The target is a nuclear transport factor 2 family protein from Oceanospirillales, and the binder is a nanobody.

Target sequence: MTSIENAVNNLQVLCRAGNVDKLQAECFTPQAMICGEGAPGIASGEATIREVLGYVLEATPNLSISITQAQEITPSVVSTWLQWSCPSDEGPIEFRSLAVWKKVDETWKIVSDMYGLGRF

Starting nanobody: QVQLVESGGGLVQAGGSLRLSCAASGSISSLSRTGWYRQAPGKQRELVAAIFSTGRKKYADSVKGRFTISRDNAKNTVYLQMNSLKPGDTAVYYCNLDQLGVGGSEDYWGQGTQVTVSS

In silico complex, binder last:
């Protein structure tokens, strides 16, 4: 079993690489949903998710991601409370999320993510 | 629907300063970037500075160290402080908001404000 720690590390690597299509294909299910603090609604559908990911990678390059807590819901479903950090000239830009992951073909992919600004 | 109102342009001597303001009204997405573009006669519009809803800032190389972009969230206003102005900064400055709204990408522009830097 690929550990959830490895999946989060791969998410970080792909975010840093900046390839939206590869990030989406490897880390998110086709049915993924994302909502952020102050967003106009729950983003769903592959094209909409691609736009959200594109914005995040442009707005917060060089992301670091760490697991604050993880919870196994079932052997194939895990939730993670993630701390995200982007360096900037005025100090790190930080946001946090709850991501729900599903095991797909021996890899973990995000099915839902909700995020807001700040630290845990 | 978002409306953008620029202010603060004008005539200033080289070496002087101006502060541009861009007040936004309407619903602003947390997936947004607000900034300033400029266009001189006969030239293409170019990015000057932008601030993302996350607080990250970007600047054109030609203005780094002289211009500062900032945001007052309480007033929904973005400022461009322009110091050490040069004649080459003469242009119409446009406020721009690019955001992901309910129906997808949304792009809003102000009417523009003239900045003229005399030698």
């Amino acid at each position: 079993m690929t550990s959830i720690e490895n999946a989060v590390n791969n998410l970080q690597v792909l975010c840093r690489a900046g390839n939206v299509d590869k990030l989406q294909a490897e880390c998110f299910t086709p049915q993924a949903m994302i909502c952020g603090e102050g967003a106009p609604g729950i983003a769903s559908g592959e094209a909409t998710i691609r736009e959200v990911l594109g914005y995040v990678l442009e707005a917060t390059p060089n992301l670091s991601i760490s697991i604050t807590q993880a919870q196994e819901i079932t052997p194939s479903v895990v939730s993670t409370w993630l701390q995200w950090s982007c360096p900037s000239d005025e100090g790190p830009i930080e946001f946090r999320s709850l991501a729900v992951w599903k095991k797909v073909d021996e890899t973990w992919k995000i099915v839902s993510d909700m995020y807001g600004l700040g630290r845990f | 629907q978002v409306q953008l109102v620029e202010s603060g342009g004008g005539l200033v001597q080289a070496g002087g300063s101006l502060r541009l303001s861009c007040a936004a009204s309407g619903s602003i997405s947390s997936l947004s970037r607000t900034g300033w573009y400029r266009q001189a006669p006969g030239k293409q519009r170019e990015l000057v500075a932008a601030i993302f809803s996350t607080g990250r800032k970007k600047y054109a190389d030609s203005v780094k160290g002289r211009f500062t972009i900032s945001r007052d969230n309480a007033k929904n206003t973005v400022y461009l402080q322009m110091n050490s102005l040069k004649p080459g900064d003469t242009a119409v400055y446009y406020c721009n908001l690019d955001q992901l709204g309910v129906g997808g990408s949304e792009d809003y522009w102000g009417q523009g404000t003239q900045v003229t830097v005399s030698s």

Both chains are numbered sequentially from their first residue. Structures and outcomes alike are computed: each verdict reflects a prediction model's score for the interface, not a laboratory measurement.

The site on the target combines a helix (E51, V52, Y55, V56, E58, A59), strand residues (C86, I93, Y115, L117) and loops (E37 to P40, T60, P61, P87, S88, E90). It therefore offers greasy and aromatic surface, acidic side chains and exposed backbone. In the starting model, the binder's CDR1 reaches the 37–39 loop through S30 and the target's E58 through R33. In CDR2, F52 lies on the helix, R56 and K58 approach E58, and K57 pairs with E90. In CDR3, L100 and S105 meet the start of the helix. Each step below is compared with the parent, the best design so far.

Step 1: position 52

The mutation is F to H at position 52, in CDR2. It is predicted to be very harmful, so the starting design remains the parent. There, F52 packs against the target's Y55, E58 and A59. With H52 the model finds no placement it trusts, so no new contacts can be read. Histidine is smaller and more polar than phenylalanine, which probably suits this partly greasy patch less well.

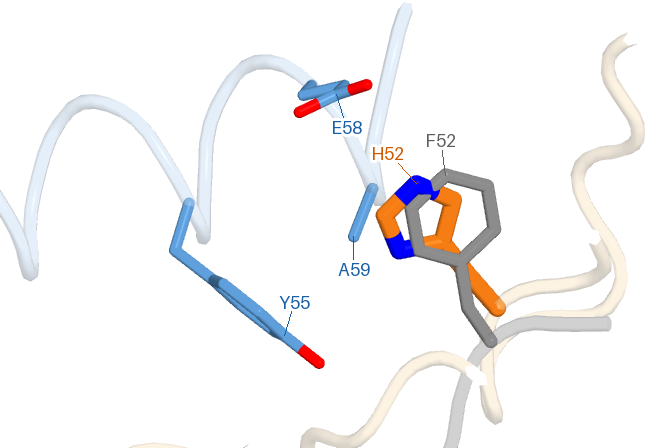
F to H at position 52, with the old side chain in gray, the new one in orange and the target's Y55, E58 and A59 in blue. The close-ups each come from a single predicted structure, whose polar contacts are dashed; a bond that most other predictions lack is treated as absent in the text.

Step 2: positions 29, 30 and 101

Three mutations come together: S to A at position 29 and S to P at position 30, both in CDR1, and G to F at position 101 in CDR3. The modelled interface deteriorates sharply, and the parent is unchanged. In the parent, S30 hydrogen-bonds through its side chain to the backbone of the target's E37, G38 and A39, while S29 and G101 make only slight contact with the target. The variant has no reliable pose. Proline's side chain cannot hydrogen-bond, a likely handicap at position 30, but the three effects cannot be separated.

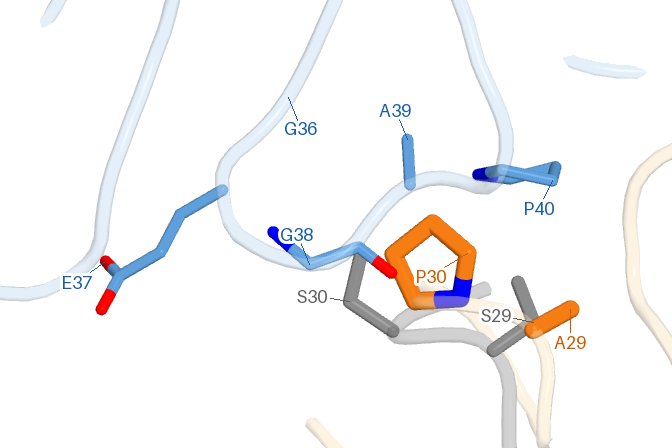
S to P at position 30 and S to A at position 29, laid onto the earlier design's pose, near the target's G36, E37, G38, A39 and P40.

Step 3: positions 29, 53 and 105

The mutations are S to Y at position 29 in CDR1, S to G at position 53 in CDR2, and S to A at position 105 in CDR3. Together they are superior by the score, and this triple variant becomes the parent. Y29 now packs on the target's P40, which S29 only grazed; an aromatic ring against proline is a plausible gain. The other two changes give up hydrogen bonds, from S53 to Y55 and from S105 to E51. Elsewhere, R56 gains a bond to the backbone of A59, and D98 bonds to and packs on Y55. Which mutation deserves the credit is unresolved.

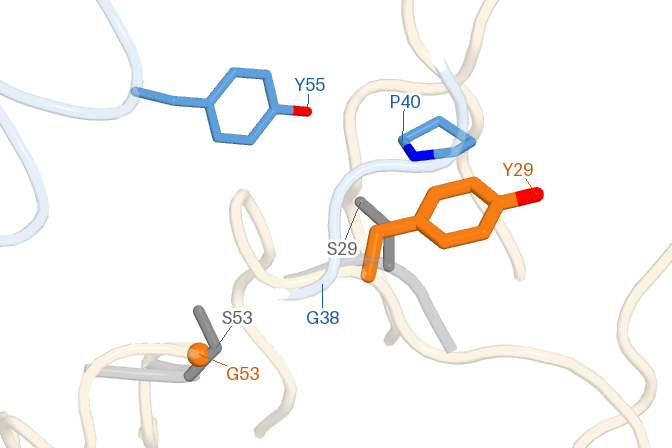
S to Y at position 29 and S to G at position 53, with the target's G38, P40 and Y55.

Step 4: positions 31, 52 and 100

Here L becomes F at position 31 (CDR1), F becomes T at position 52 (CDR2) and L becomes Q at position 100 (CDR3). The set is far inferior by the score, and the parent stays. The binder shifts on the target. F31 leaves V52 and Y55 for V56, A59, T60, F95 and Y115. T52 keeps A59 but loses E58, and Q100 swaps its packing on E51, V52 and Y55 for a backbone hydrogen bond to Y55. S30 also loses its backbone pairing with G38. Two of the three replacements are polar where the parent is greasy, which may contribute, though none is tested alone.

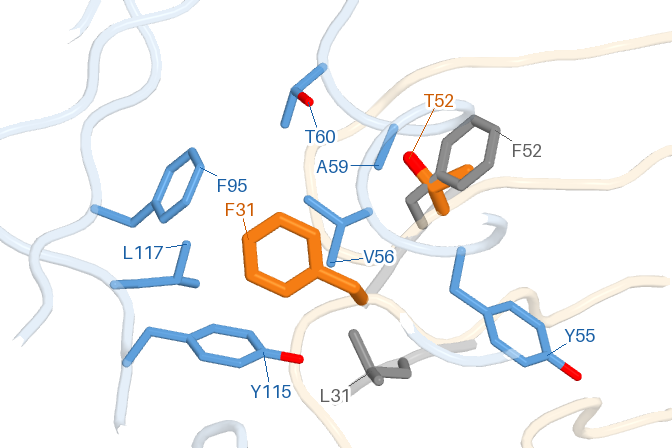
L to F at position 31 and F to T at position 52, with the target's Y55, V56, A59, T60, F95, Y115 and L117.

Step 5: position 52

The mutation is F to W at position 52. Although aromatic character is kept, it is predicted to be very harmful, and the parent is retained. W52 still packs on the target's E58 and A59, as F52 does. The losses lie around it: R33 drops its salt bridge with E58, R56 its bond to the backbone of A59, and D98 its packing on Y55. Tryptophan's greater bulk may disturb these neighbors.

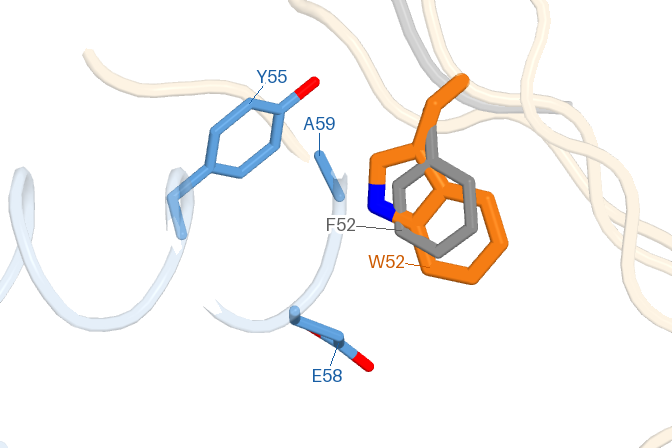
F to W at position 52, with the target's Y55, E58 and A59.

Step 6: positions 29, 31 and 52

The mutations are Y to R at position 29, L to S at position 31 and F to I at position 52. The modelled interface deteriorates greatly, leaving the parent in place. In the parent these three side chains pack on P40, on V52 and Y55, and on E58 and A59 respectively. No trustworthy pose emerges for the variant. Two greasy or aromatic side chains have become charged or polar, a probable cost on such surface, but the blame cannot be divided.

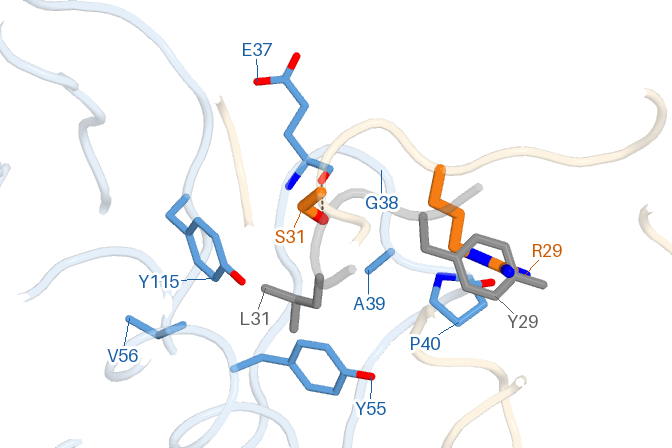
L to S at position 31 and Y to R at position 29, with the target's E37, G38, A39, P40, Y55, V56 and Y115.

Step 7: positions 33, 55 and 57

R changes to Y at position 33 in CDR1, while in CDR2 G changes to Y at position 55 and K to I at position 57. This combination is far inferior by the score, and the parent does not change. The parent's R33 forms a salt bridge with the target's E58, and K57 forms one with E90; G55 merely touches I93. The model cannot place the variant with confidence. Removing two positive charges that face acidic residues is a likely part of the harm, with the share of each mutation unknown.

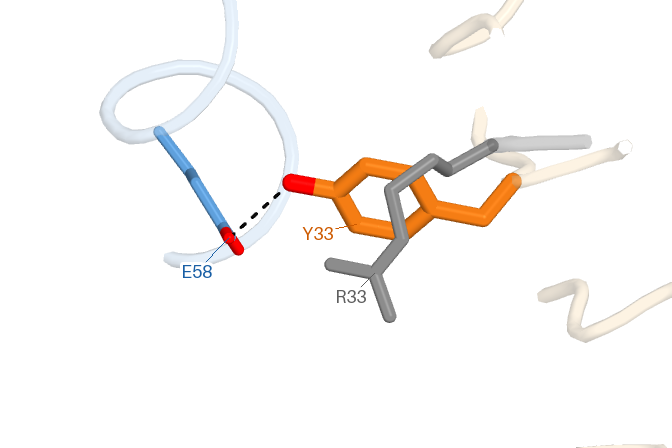
R to Y at position 33, with the target's E58.

Step 8: positions 56 and 105

The mutations are R to T at position 56 in CDR2 and A to I at position 105 in CDR3. As a pair they are predicted to be very harmful, so the parent carries on. T56 keeps a hydrogen bond to the backbone of A59 and packing on A59 and P61, but loses R56's bond to the backbone of E58 and its contact with I93. I105 gains packing on E51 and Y55 and a backbone hydrogen bond to E51. Meanwhile S30 loses its backbone pairing with G38. The shorter threonine may simply reach less of the target, but the pair leaves each role open.

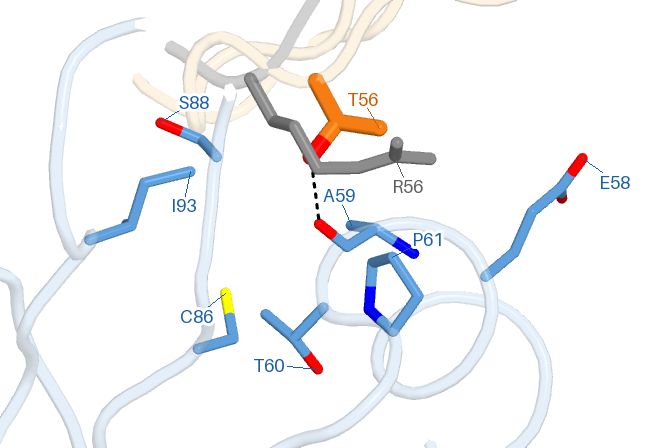
R to T at position 56, with the target's E58, A59, T60, P61, C86, S88 and I93.

Step 9: positions 29, 31 and 100

Y becomes M at position 29, L becomes I at position 31, and L becomes Y at position 100. The modelled interface is much worse, and the parent holds. The pose moves. M29 has no lasting contact in place of Y29's packing on P40, I31 sits against E37 and G38 instead of V52 and Y55, and Y100 keeps Y55 but loses E51 and V52. S30 also loses its bonds to E37 and G38. All three replacements are fairly nonpolar, so greasiness alone appears insufficient; size and shape probably matter too.

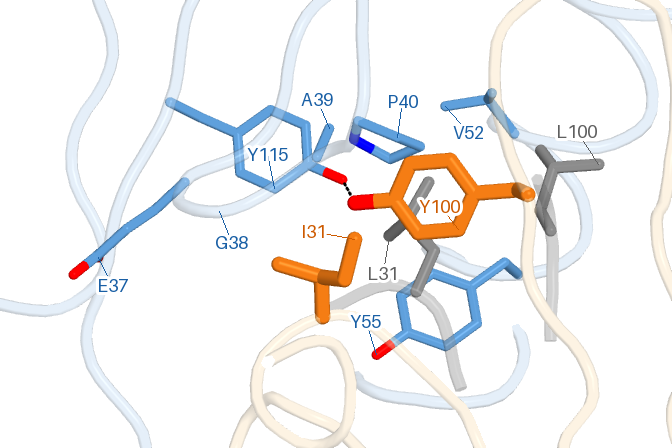
L to Y at position 100 and L to I at position 31, with the target's E37, G38, A39, P40, V52, Y55 and Y115.

Step 10: position 52

The mutation is F to L at position 52. It is far inferior by the score, and the parent is kept. L52 still packs on the target's E58 and A59, and T54 gains contacts with A59 and I93. Against that, R56 loses its hydrogen bonds to the backbone of E58 and A59, and K57 no longer packs on E90. Leucine is greasy but smaller and not aromatic, so it may not support the surrounding loop as phenylalanine does.

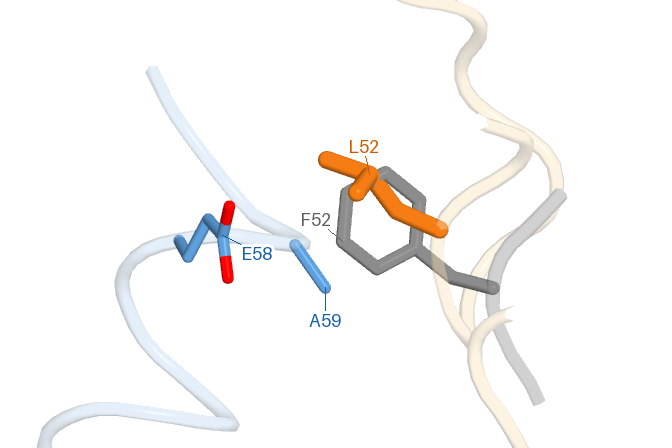
F to L at position 52, with the target's E58 and A59.

Step 11: position 56

The mutation is R to T at position 56, this time alone. It is predicted to be very harmful, and the parent remains. T56 retains a bond to the backbone of A59 and packing on P61, but loses the bond to the backbone of E58 and the packing on A59 and I93. S30 again loses its backbone pairing with G38. This isolates the change at 56 from the earlier pair: it is costly by itself, probably because threonine is too short to cover what arginine covers.

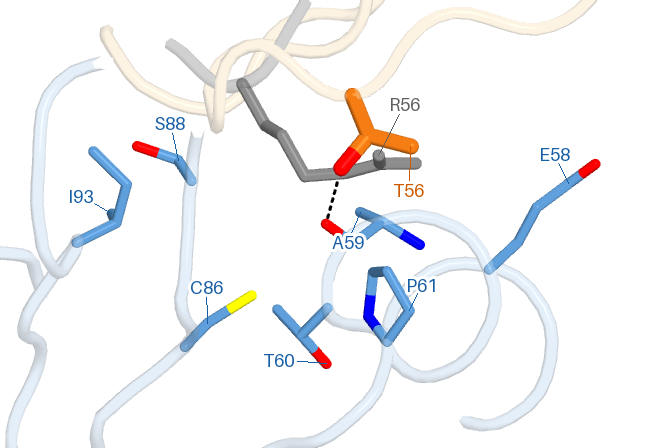
R to T at position 56 as a single mutation, with the target's E58, A59, T60, P61, C86, S88 and I93.

Step 12: position 99

The mutation is Q to V at position 99, in CDR3. The modelled interface deteriorates sharply, and the parent stands. The parent's Q99 hydrogen-bonds to Y55 through its backbone; V99 has no steady contact. K58 gains a salt bridge with E58, but S30 loses its pairing with G38 and L31 its packing on V52. Since the lost bond at 99 belongs to the backbone, the side chain probably acts indirectly, and the contacts do not show how.

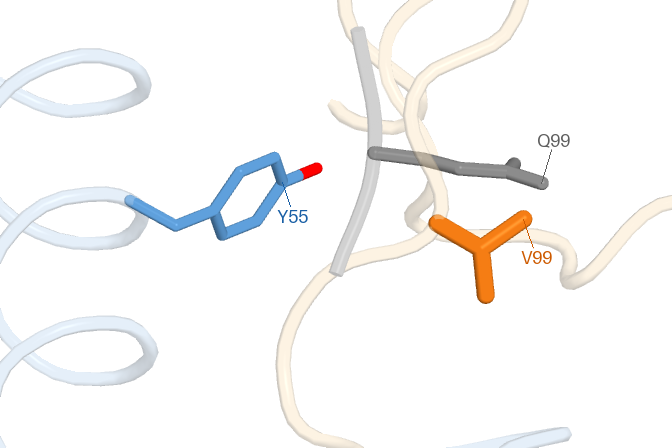
Q to V at position 99, with the target's Y55.

Step 13: position 55

The mutation is G to Y at position 55, in CDR2. It is far inferior by the score, and the parent persists. Y55 of the binder packs on the target's I93, which G55 barely reached. In exchange, R56 loses its bond to the backbone of A59, and D98 loses both its bond to and its packing on the target's Y55. The large ring likely crowds a place where glycine takes little room.

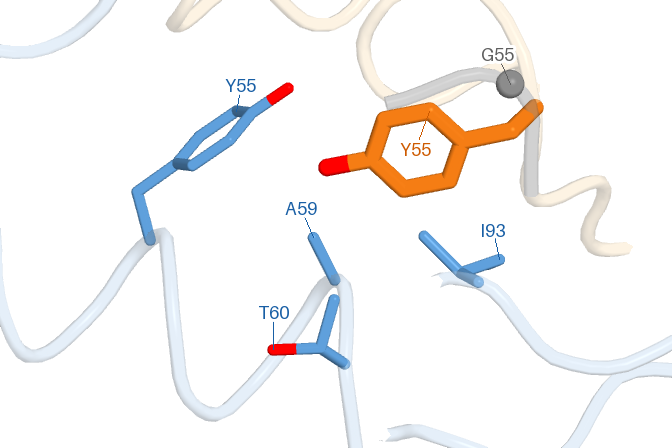
G to Y at position 55, with the target's Y55, A59, T60 and I93.

Step 14: position 102

The mutation is V to P at position 102, in CDR3. It is predicted to be helpful, and the variant becomes the parent. Both V102 and P102 pack on the target's P40, a nonpolar match either way. The only listed gain is a hydrogen bond from S30's side chain to the backbone of G38, so the contacts explain the improvement only in part.

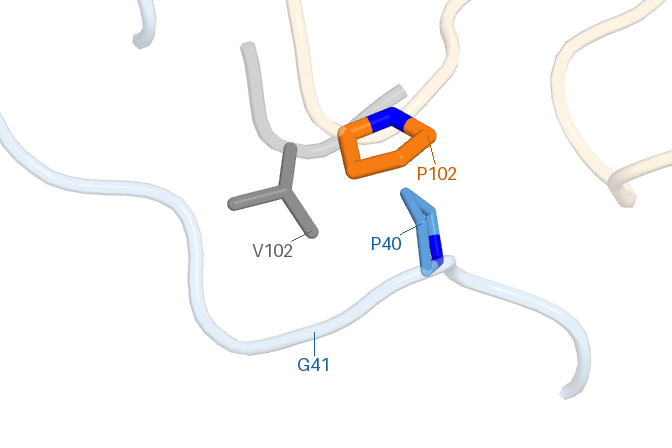
V to P at position 102, with the target's P40 and G41.

Step 15: positions 57 and 105

K turns into Y at position 57 and A into R at position 105. The pair is predicted to be very harmful, and the parent is not replaced. R105 gains a salt bridge with E58, packing on E51 and Y55, and a backbone hydrogen bond to E51. Y57, however, has no steady contact, so K57's salt bridge with E90 is gone, and S30 loses its bonds to E37 and G38. Losing the charge opposite E90 may outweigh the new one, though the two mutations are not separated.

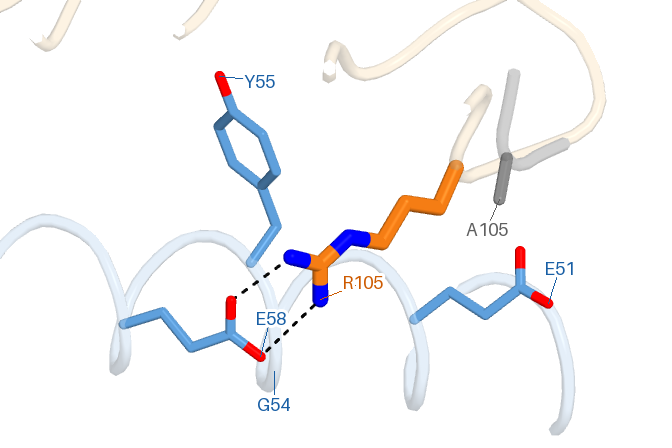
A to R at position 105, with the target's E51, G54, Y55 and E58.

Step 16: positions 54 and 107

The mutations are T to V at position 54 in CDR2 and D to E at position 107 in CDR3. Together they are superior by the score and become the parent. V54 packs on the target's I93 and L117, whereas T54 only skimmed A59, T60 and I93; a nonpolar side chain plausibly suits these greasy neighbors better. Position 107 has no steady contact before or after. S30 also gains a hydrogen bond to Y115, and A105 packs on Y55. The contacts point to V54, but E107 is not ruled out.

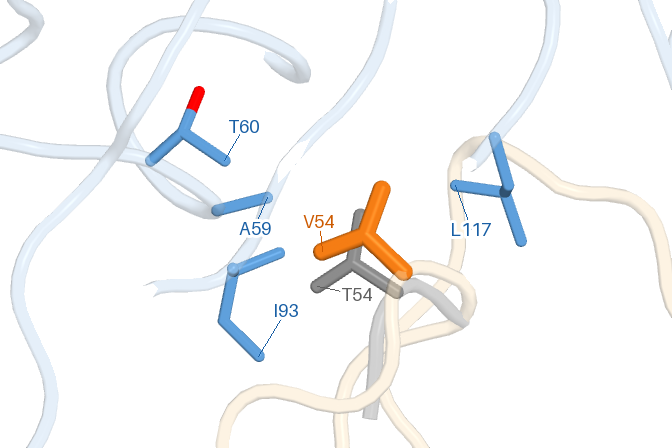
T to V at position 54, with the target's A59, T60, I93 and L117.

Step 17: positions 30 and 106

S is replaced by Q at position 30 in CDR1, and E by Y at position 106 in CDR3. The modelled interface deteriorates, clearly though not drastically, and the parent stays. Q30 keeps its packing on G38 and the backbone pairing there, but loses S30's bonds to the backbone of E37 and to Y115. Position 106 touches Y55 only lightly in both versions. The larger glutamine may fit the loop less neatly, but the pair leaves this uncertain.

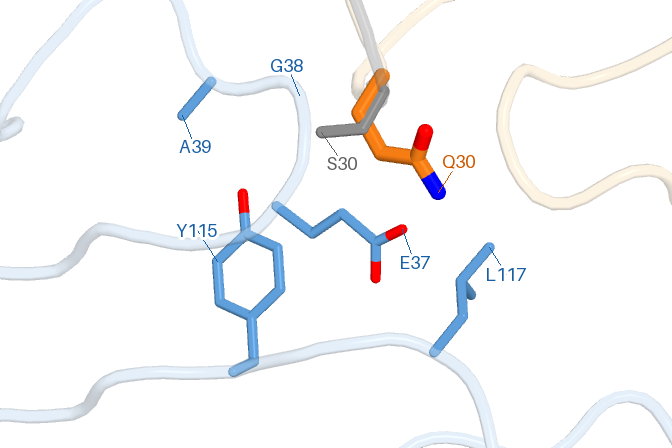
S to Q at position 30, with the target's E37, G38, A39, Y115 and L117.

The overall best is therefore the design from step 16. It differs from the start by Y29, G53, V54, P102, A105 and E107, and is predicted to be far superior to it, with a confidently modelled interface.

Final nanobody: QVQLVESGGGLVQAGGSLRLSCAASGSIYSLSRTGWYRQAPGKQRELVAAIFGVGRKKYADSVKGRFTISRDNAKNTVYLQMNSLKPGDTAVYYCNLDQLGPGGAEEYWGQGTQVTVSS

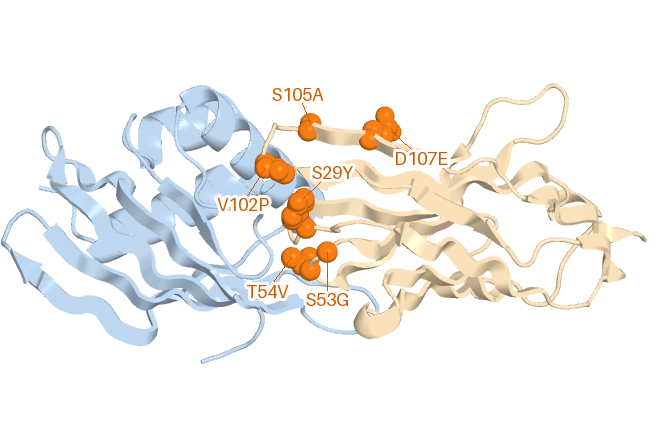
The whole final complex, with the target in pale blue, the binder in pale orange and the side chains that differ from the start as orange spheres.

What this target wants from a binder

The predictions favor a binder that lays nonpolar side chains on the helix and places positive charge opposite E58 and E90. The firmest lesson is at position 52: phenylalanine is preferred, since histidine, tryptophan and leucine each fail alone by the score, even when packing on E58 and A59 survives. Arginine at 56 is also favored, as threonine is costly by itself. Position 55 favors small glycine over tyrosine, and 99 favors glutamine over valine, for reasons the contacts leave unclear.

Other lessons rest on combined mutations and are more tentative. Leucine at 31 and 100 appears to suit V52 and Y55, R33 and K57 appear valuable for their salt bridges, and small, polar S30 seems well matched to the 37–39 loop. Near P40, proline at 102 is favored on its own evidence, while tyrosine at 29 is supported only as part of a group. Valine at 54 likewise looks suited to I93 and L117.

What the predictions advise against is bulk at 55, a shortened side chain at 56, and any tested substitute at 52. They also caution that a new contact is no guarantee of a better interface: several variants gain packing or even a salt bridge and still score worse, often as S30, R56 or D98 loses its hold elsewhere.